Mutations in a minibinder against an unannotated Actinomycetales protein

The starting design was an 88-residue helical minibinder that laid its first helix across a helix and a strand of the target, an unannotated protein (possibly a single domain) from an Actinomycetales bacterium. All structures and binding outcomes here were computed, not measured.

Target sequence: MAKAYEISVWKPHVGKRADFMKNWDEIAKIFKEIGVSDIKILEGVAGKDVGHIVIIQTFKNLTDNGKINDAIGENAKVKAWMKKHAKDDFATMISHDLYADA

Starting binder: GPSIETRLRQNGAIVFSRQYAALARSGLDPEAVSDEQTRRAIDALAARLRERLAPVMDVDDPEVRRQIDAYARRLFRAILRHLRREAR

Predicted complex (target, then binder):
Amino acid sequence: MAKAYEISVWKPHVGKRADFMKNWDEIAKIFKEIGVSDIKILEGVAGKDVGHIVIIQTFKNLTDNGKINDAIGENAKVKAWMKKHAKDDFATMISHDLYADA
Amino acid sequence: GPSIETRLRQNGAIVFSRQYAALARSGLDPEAVSDEQTRRAIDALAARLRERLAPVMDVDDPEVRRQIDAYARRLFRAILRHLRREAR
């Protein structure tokens, strides 16, 4: 079954990179509890995303990606976390893409 | 403000993801999709895209509508292609 990869690219606001990373460290734990297979948090070191943060979430396949995103949207811990962080403004999302193994 | 292309790039993945799961659960036969099923699925994708974009652009603008509809059709074709692959 072709693995699926949900990739988001973020530009941190000046002075807010550490806060953004902390937020993602927290929410990534909850996402993994729900069933996301792996989450990588990368810093762009060269090329078009230099200085950006790239989040790669891996799923067993596209069906699993859909099921887990539904579960994330219904999850009480995620809802509470989002409410707690509703006023956070630490980064701009540049892109949000979905891929599957070719 | 960001272009319609940028906004579609920011929202297409989640719209694809939710519709893909819904169609997989529905028991749709991806090898035998009727014209009615096709139209409904594309309309649902377009409606979701309009819902997500409405706070930030005029989703009733003819060019915006045209681009949303075109993207919804592309998303549906990709959904079918991958449902077929996963059924193998």

On the binder's first helix, Gln10 and Ala13 met the target strand spanning Met93 to Leu98, while Phe16 and Tyr20 rested on target Leu62. Ile14, Ser17, Arg18, Ala21 and Arg25 faced the target helix around Asn69 and Asp70. The third helix contributed His82, Arg85 and Glu86. Mutations always refer to the binder, and each variant was compared with the parent, the best design up to that point.

The first variant was Arg9Met/Ala13Ile. Predicted call: essentially no change in binding. Arg9 had only grazed the target, and Met9 made no lasting contact. Ile13 covered target His96, Asp97 and Leu98 just as alanine had, while Gln10 lost its hydrogen bond to the target Met93 backbone. Neither mutation was kept.

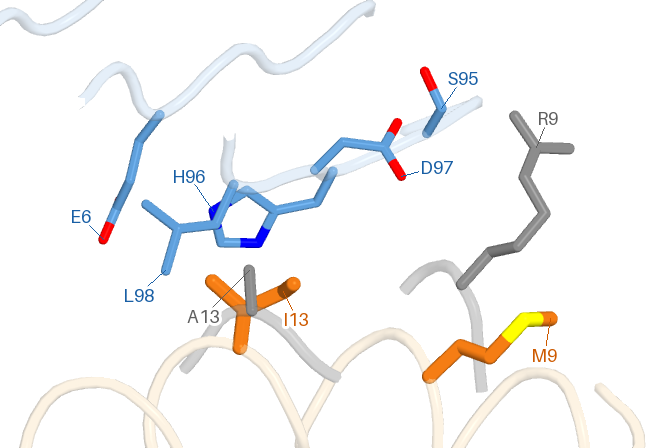
Ala13Ile and Arg9Met near target Ser95 to Leu98, with old side chains gray, new ones orange and target residues blue. The close-ups each come from a single predicted structure, whose polar contacts are dashed; the text counts only contacts that most of the models share.

Here Gln10His/Arg18Gln raised predicted binding greatly. Gln10 had hydrogen-bonded to the target backbone at Met93; His10 packed against that residue, bonded to the Ile94 backbone and made a backbone hydrogen bond to His96. Gln18 replaced arginine's salt bridge to target Asp70 with a hydrogen bond. A ring that both packs and bonds plausibly suits this strand, though the two mutations shared the credit. This became the parent.

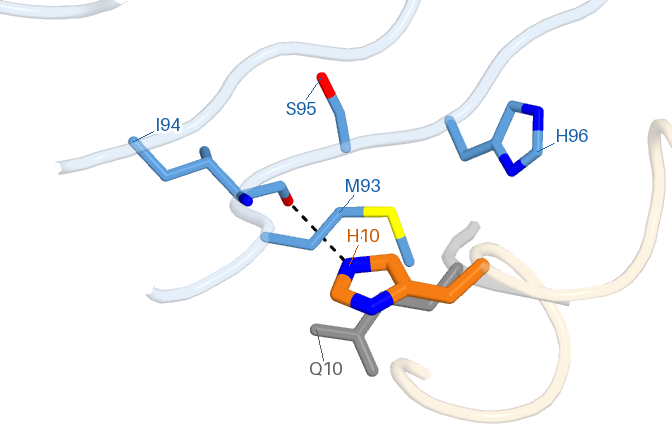
Gln10His beside target Met93, Ile94, Ser95 and His96.

What His10Leu/Ile14His did to the binder was lower its predicted affinity. Leu10 lay against target Met93, Ile94 and Ser95 but lacked histidine's hydrogen bonds, and His14 merely brushed target His96, where isoleucine had packed. Either loss could have been responsible.

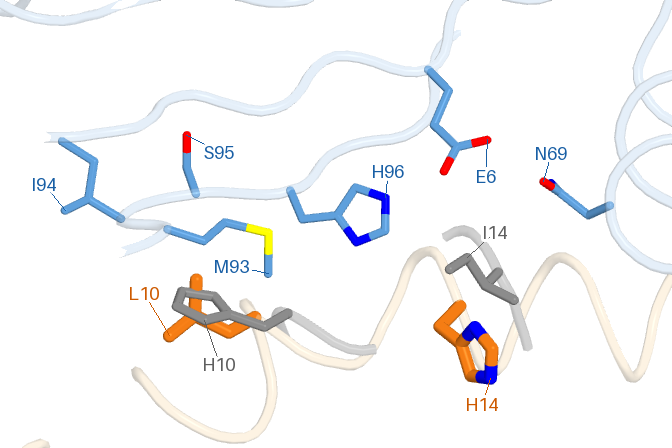
His10Leu and Ile14His with target Asn69 and Met93 to His96.

Next came His10Ser. Predicted call: much weaker binding. No reliable bound model emerged, so there were no new contacts to inspect. Serine was probably too short to reproduce histidine's packing and bonding along the target strand.

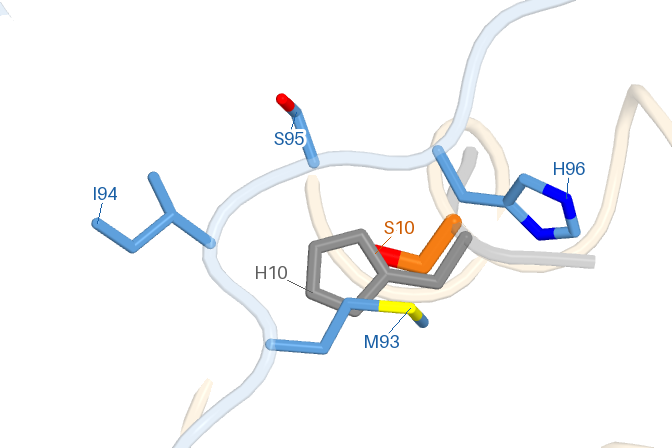
His10Ser next to target Met93 through His96.

With His10Thr, predicted binding fell sharply. Thr10 touched only target Ser95, giving up the packing on Met93 and the bonds to Ile94 and His96. A small polar side chain was apparently no substitute for the ring.

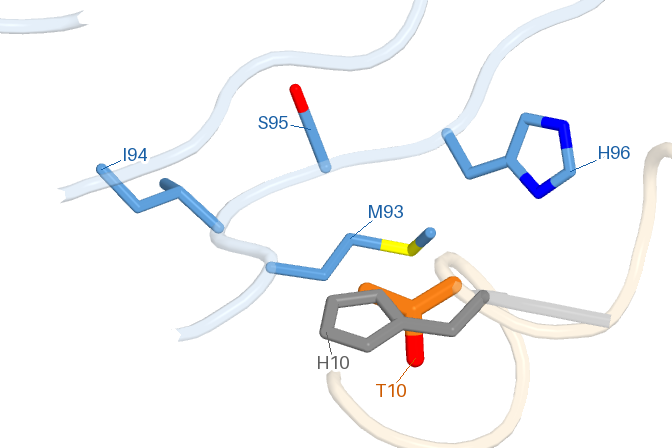
His10Thr and the target strand from Met93 to His96.

The effect of Ile14Arg was a large drop in modelled affinity. Arg14 lay against target Asn69 instead of His96, and nearby Gln18 lost its hydrogen bond to target Asp70. A long, charged side chain seemed to unsettle a spot that compact, nonpolar isoleucine had filled.

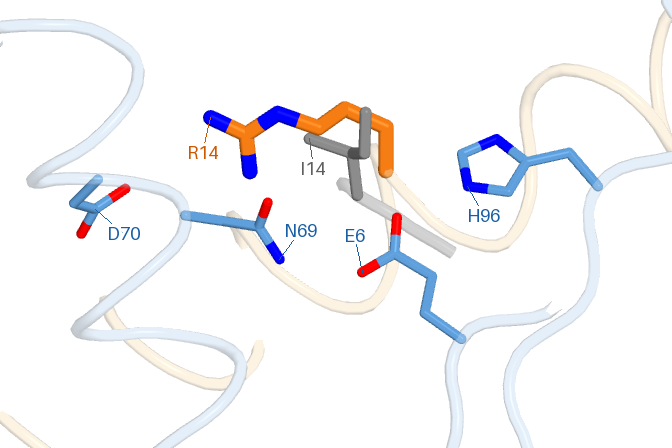
Ile14Arg among target Glu6, Asn69, Asp70 and His96.

For Ser17Gln, the predicted call was far poorer binding. Ser17 had packed against target Asn65 and hydrogen-bonded to Asn69, whereas the glutamine variant could not be placed with confidence. The helices probably passed too closely here to admit a longer side chain.

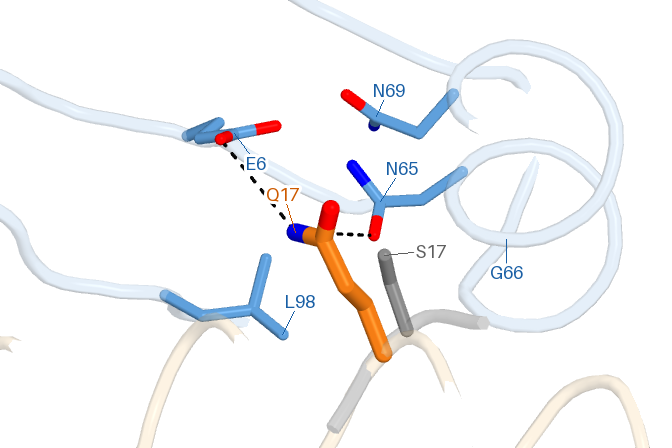
Ser17Gln with target Asn65, Gly66, Asn69 and Leu98.

Arg9Ser/Ala21Lys lowered expected binding substantially. The complex became too uncertain to read. Arg9 had been peripheral, but Ala21 had sat against target Thr63 and Gly66, so crowding by lysine was the likelier cause, although it was not tested alone.

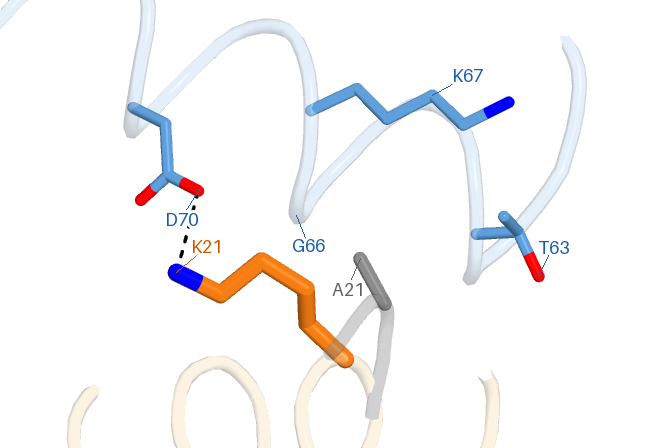
Ala21Lys facing target Thr63, Gly66, Lys67 and Asp70.

What Arg9His/Gln18Asp did was cut predicted affinity steeply. The model settled on no convincing arrangement. Aspartate would put a negative charge beside target Asp70, glutamine's former hydrogen-bond partner, so repulsion was plausible, though His9 may also have mattered.

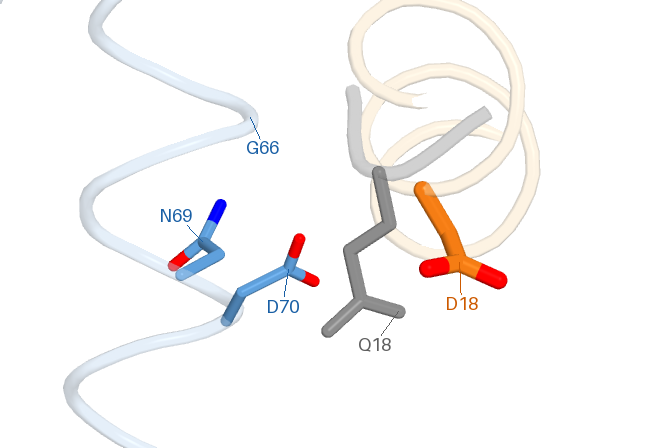
Gln18Asp near target Gly66, Asn69 and Asp70.

Ala13Gln followed. Predicted call: a major loss of binding. Alanine had fitted against target His96, Asp97 and Leu98, and glutamine yielded no trustworthy complex. Since isoleucine had been tolerated in an earlier pair, glutamine's polarity or reach was a better suspect than added bulk alone.

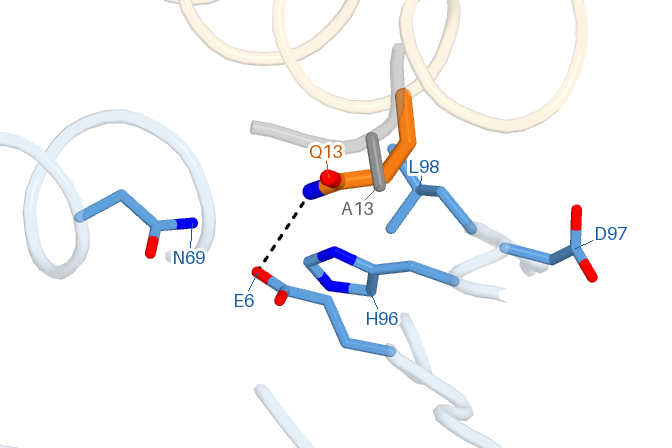
Ala13Gln alongside target His96, Asp97 and Leu98.

Here Gln18Tyr weakened predicted binding considerably. Tyr18 still packed on target Asn69 and Asp70 but made no hydrogen bond to the aspartate, and binder Ile14 came away from target His96. Covering this polar patch with a large ring was apparently not enough.

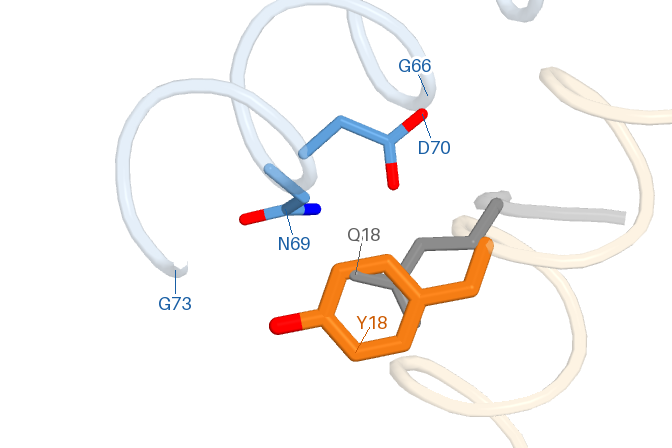
Gln18Tyr by target Gly66, Asn69, Asp70 and Gly73.

The result of Gln18His/Glu86Tyr was much lower computed affinity. The pair replaced both the glutamine bonded to target Asp70 and a glutamate resting on target Met1. Without a dependable bound structure, the loss could not be traced to either.

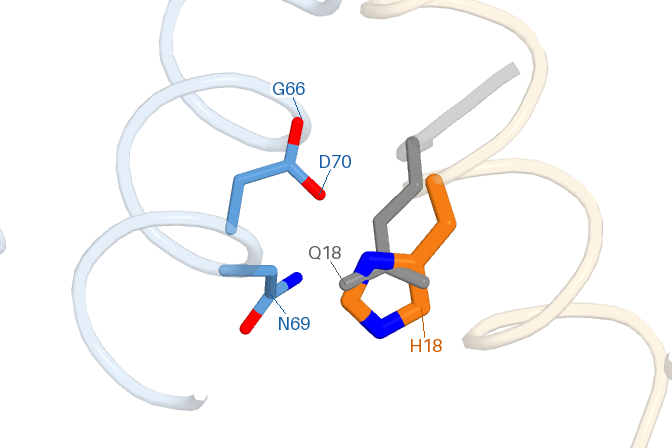
Gln18His with target Gly66, Asn69 and Asp70.

Then came Ser17Gly. Predicted call: stronger binding. Glycine gave up serine's hydrogen bond to target Asn69 and only skimmed Leu62, Asn65, Gly66 and Leu98. Elsewhere, His10 gained packing on target His96, Ile14 on target Asn69, and Arg48 of the binder's second helix formed a salt bridge to target Asp70. Removing the side chain may have let the binder settle closer, consistent with the glutamine result. Gly17 was carried forward.

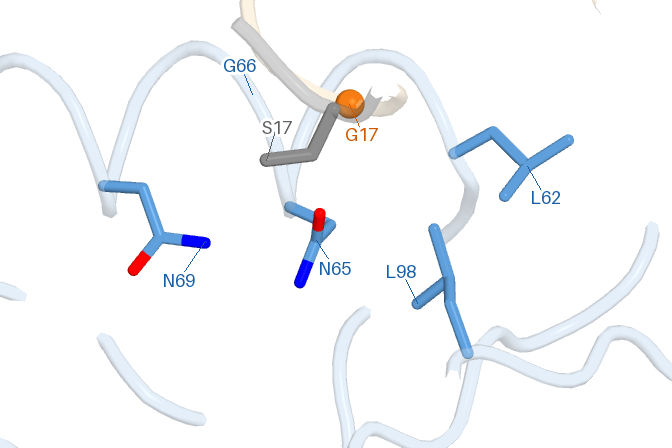
Ser17Gly amid target Leu62, Asn65, Gly66, Asn69 and Leu98.

With Gln18Leu/Glu86Asp, predicted binding declined. Leu18 packed on target Asn69 and Asp70 but could not hydrogen-bond, and the salt bridge to Asp70 passed from binder Arg48 to Arg25. Position 86 was marginal before and after, which pointed to the lost glutamine bond without proving it responsible.

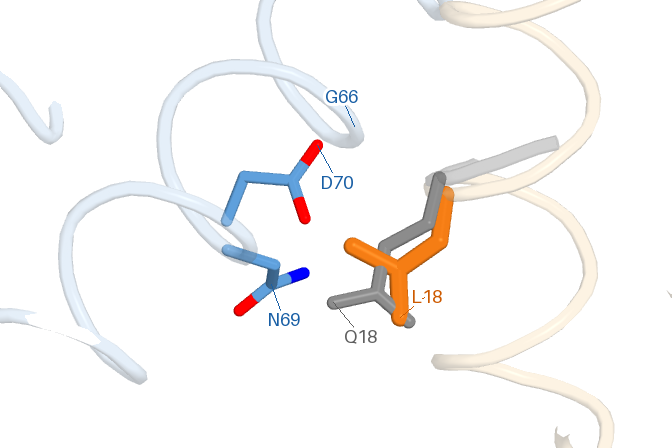
Gln18Leu opposite target Gly66, Asn69 and Asp70.

What His82Gln/Leu83Met did to the binder was raise its predicted affinity. Gln82 leaned on target Leu62 as histidine had, and neither leucine nor methionine at 83 held a persistent target contact. The contacts did not explain the gain. Both mutations entered the parent.

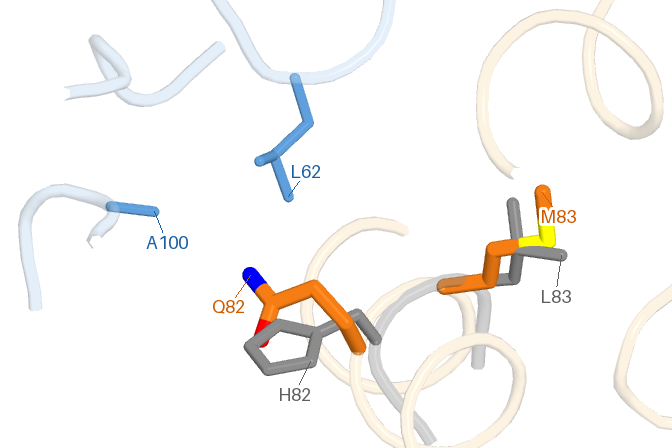
His82Gln and Leu83Met near target Leu62 and Ala100.

His10Gln/Gln18Arg restored two starting residues. Predicted call: far weaker binding. Gln10 bonded to target Met93 and kept the backbone bond to His96, but lost the bond to Ile94 and the packing on Ser95 and His96. Arg18 regained its salt bridge to target Asp70, Arg25 joined it, and Arg48 let go. The result supported His10 and Gln18 as a pair, again without separating them.

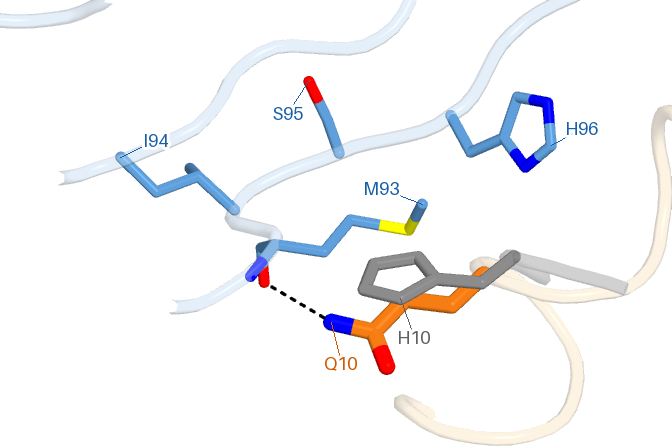
His10Gln against target Met93, Ile94, Ser95 and His96.

Here Arg9Asn/Ala13Trp reduced predicted binding markedly. Asn9, like arginine, hardly reached target His96. Trp13 packed on target Glu6 and His96, where alanine had touched His96 and Asp97, and His10 lost its packing on target Ser95 and His96 and its backbone bond to the latter. The bulky indole probably pushed this part of the helix off the strand.

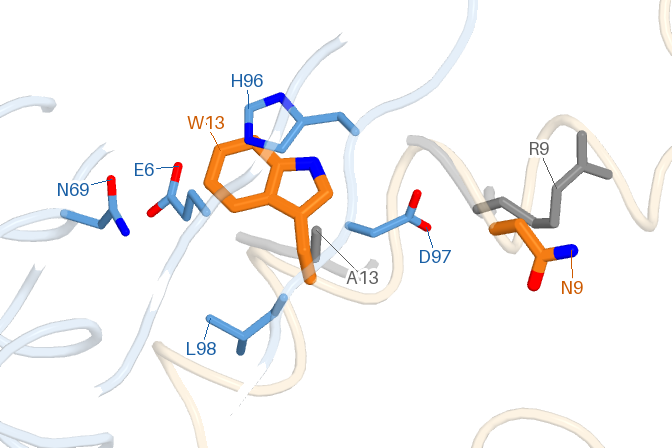
Ala13Trp and Arg9Asn with target Glu6, Asn69 and His96 to Leu98.

The best design overall carried Gln10His/Ser17Gly/Arg18Gln/His82Gln/Leu83Met. It had a confidently modelled interface and was predicted to bind far better than the starting design.

Final binder: GPSIETRLRHNGAIVFGQQYAALARSGLDPEAVSDEQTRRAIDALAARLRERLAPVMDVDDPEVRRQIDAYARRLFRAILRQMRREAR

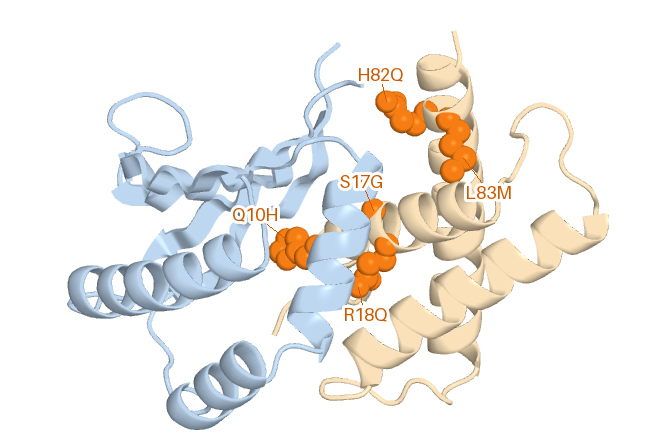
The final complex, with the target pale blue, the binder pale orange and side chains that differ from the start as orange spheres.

For this target, the predictions favored a closely seated first helix. Binder position 10 did best with histidine, packing and hydrogen-bonding along target Met93 to His96. Position 18 did best with glutamine, a neutral hydrogen-bond donor to target Asp70, with Arg48 supplying the salt bridge. Between them, the models preferred nonpolar Ile14 against target Asn69 and His96, and glycine at 17. Alanine served at 13 and 21, although isoleucine at 13 was tolerated in one pair. Phe16 and Tyr20, never varied, covered target Leu62 alongside Gln82, which was favored together with Met83.

The predictions argued against serine or threonine at 10, glutamine at 13 or 17, arginine at 14 and tyrosine at 18. On the weaker evidence of paired mutations, they also disfavored leucine at 10, tryptophan at 13, histidine at 14, lysine at 21, and aspartate, histidine or leucine at 18.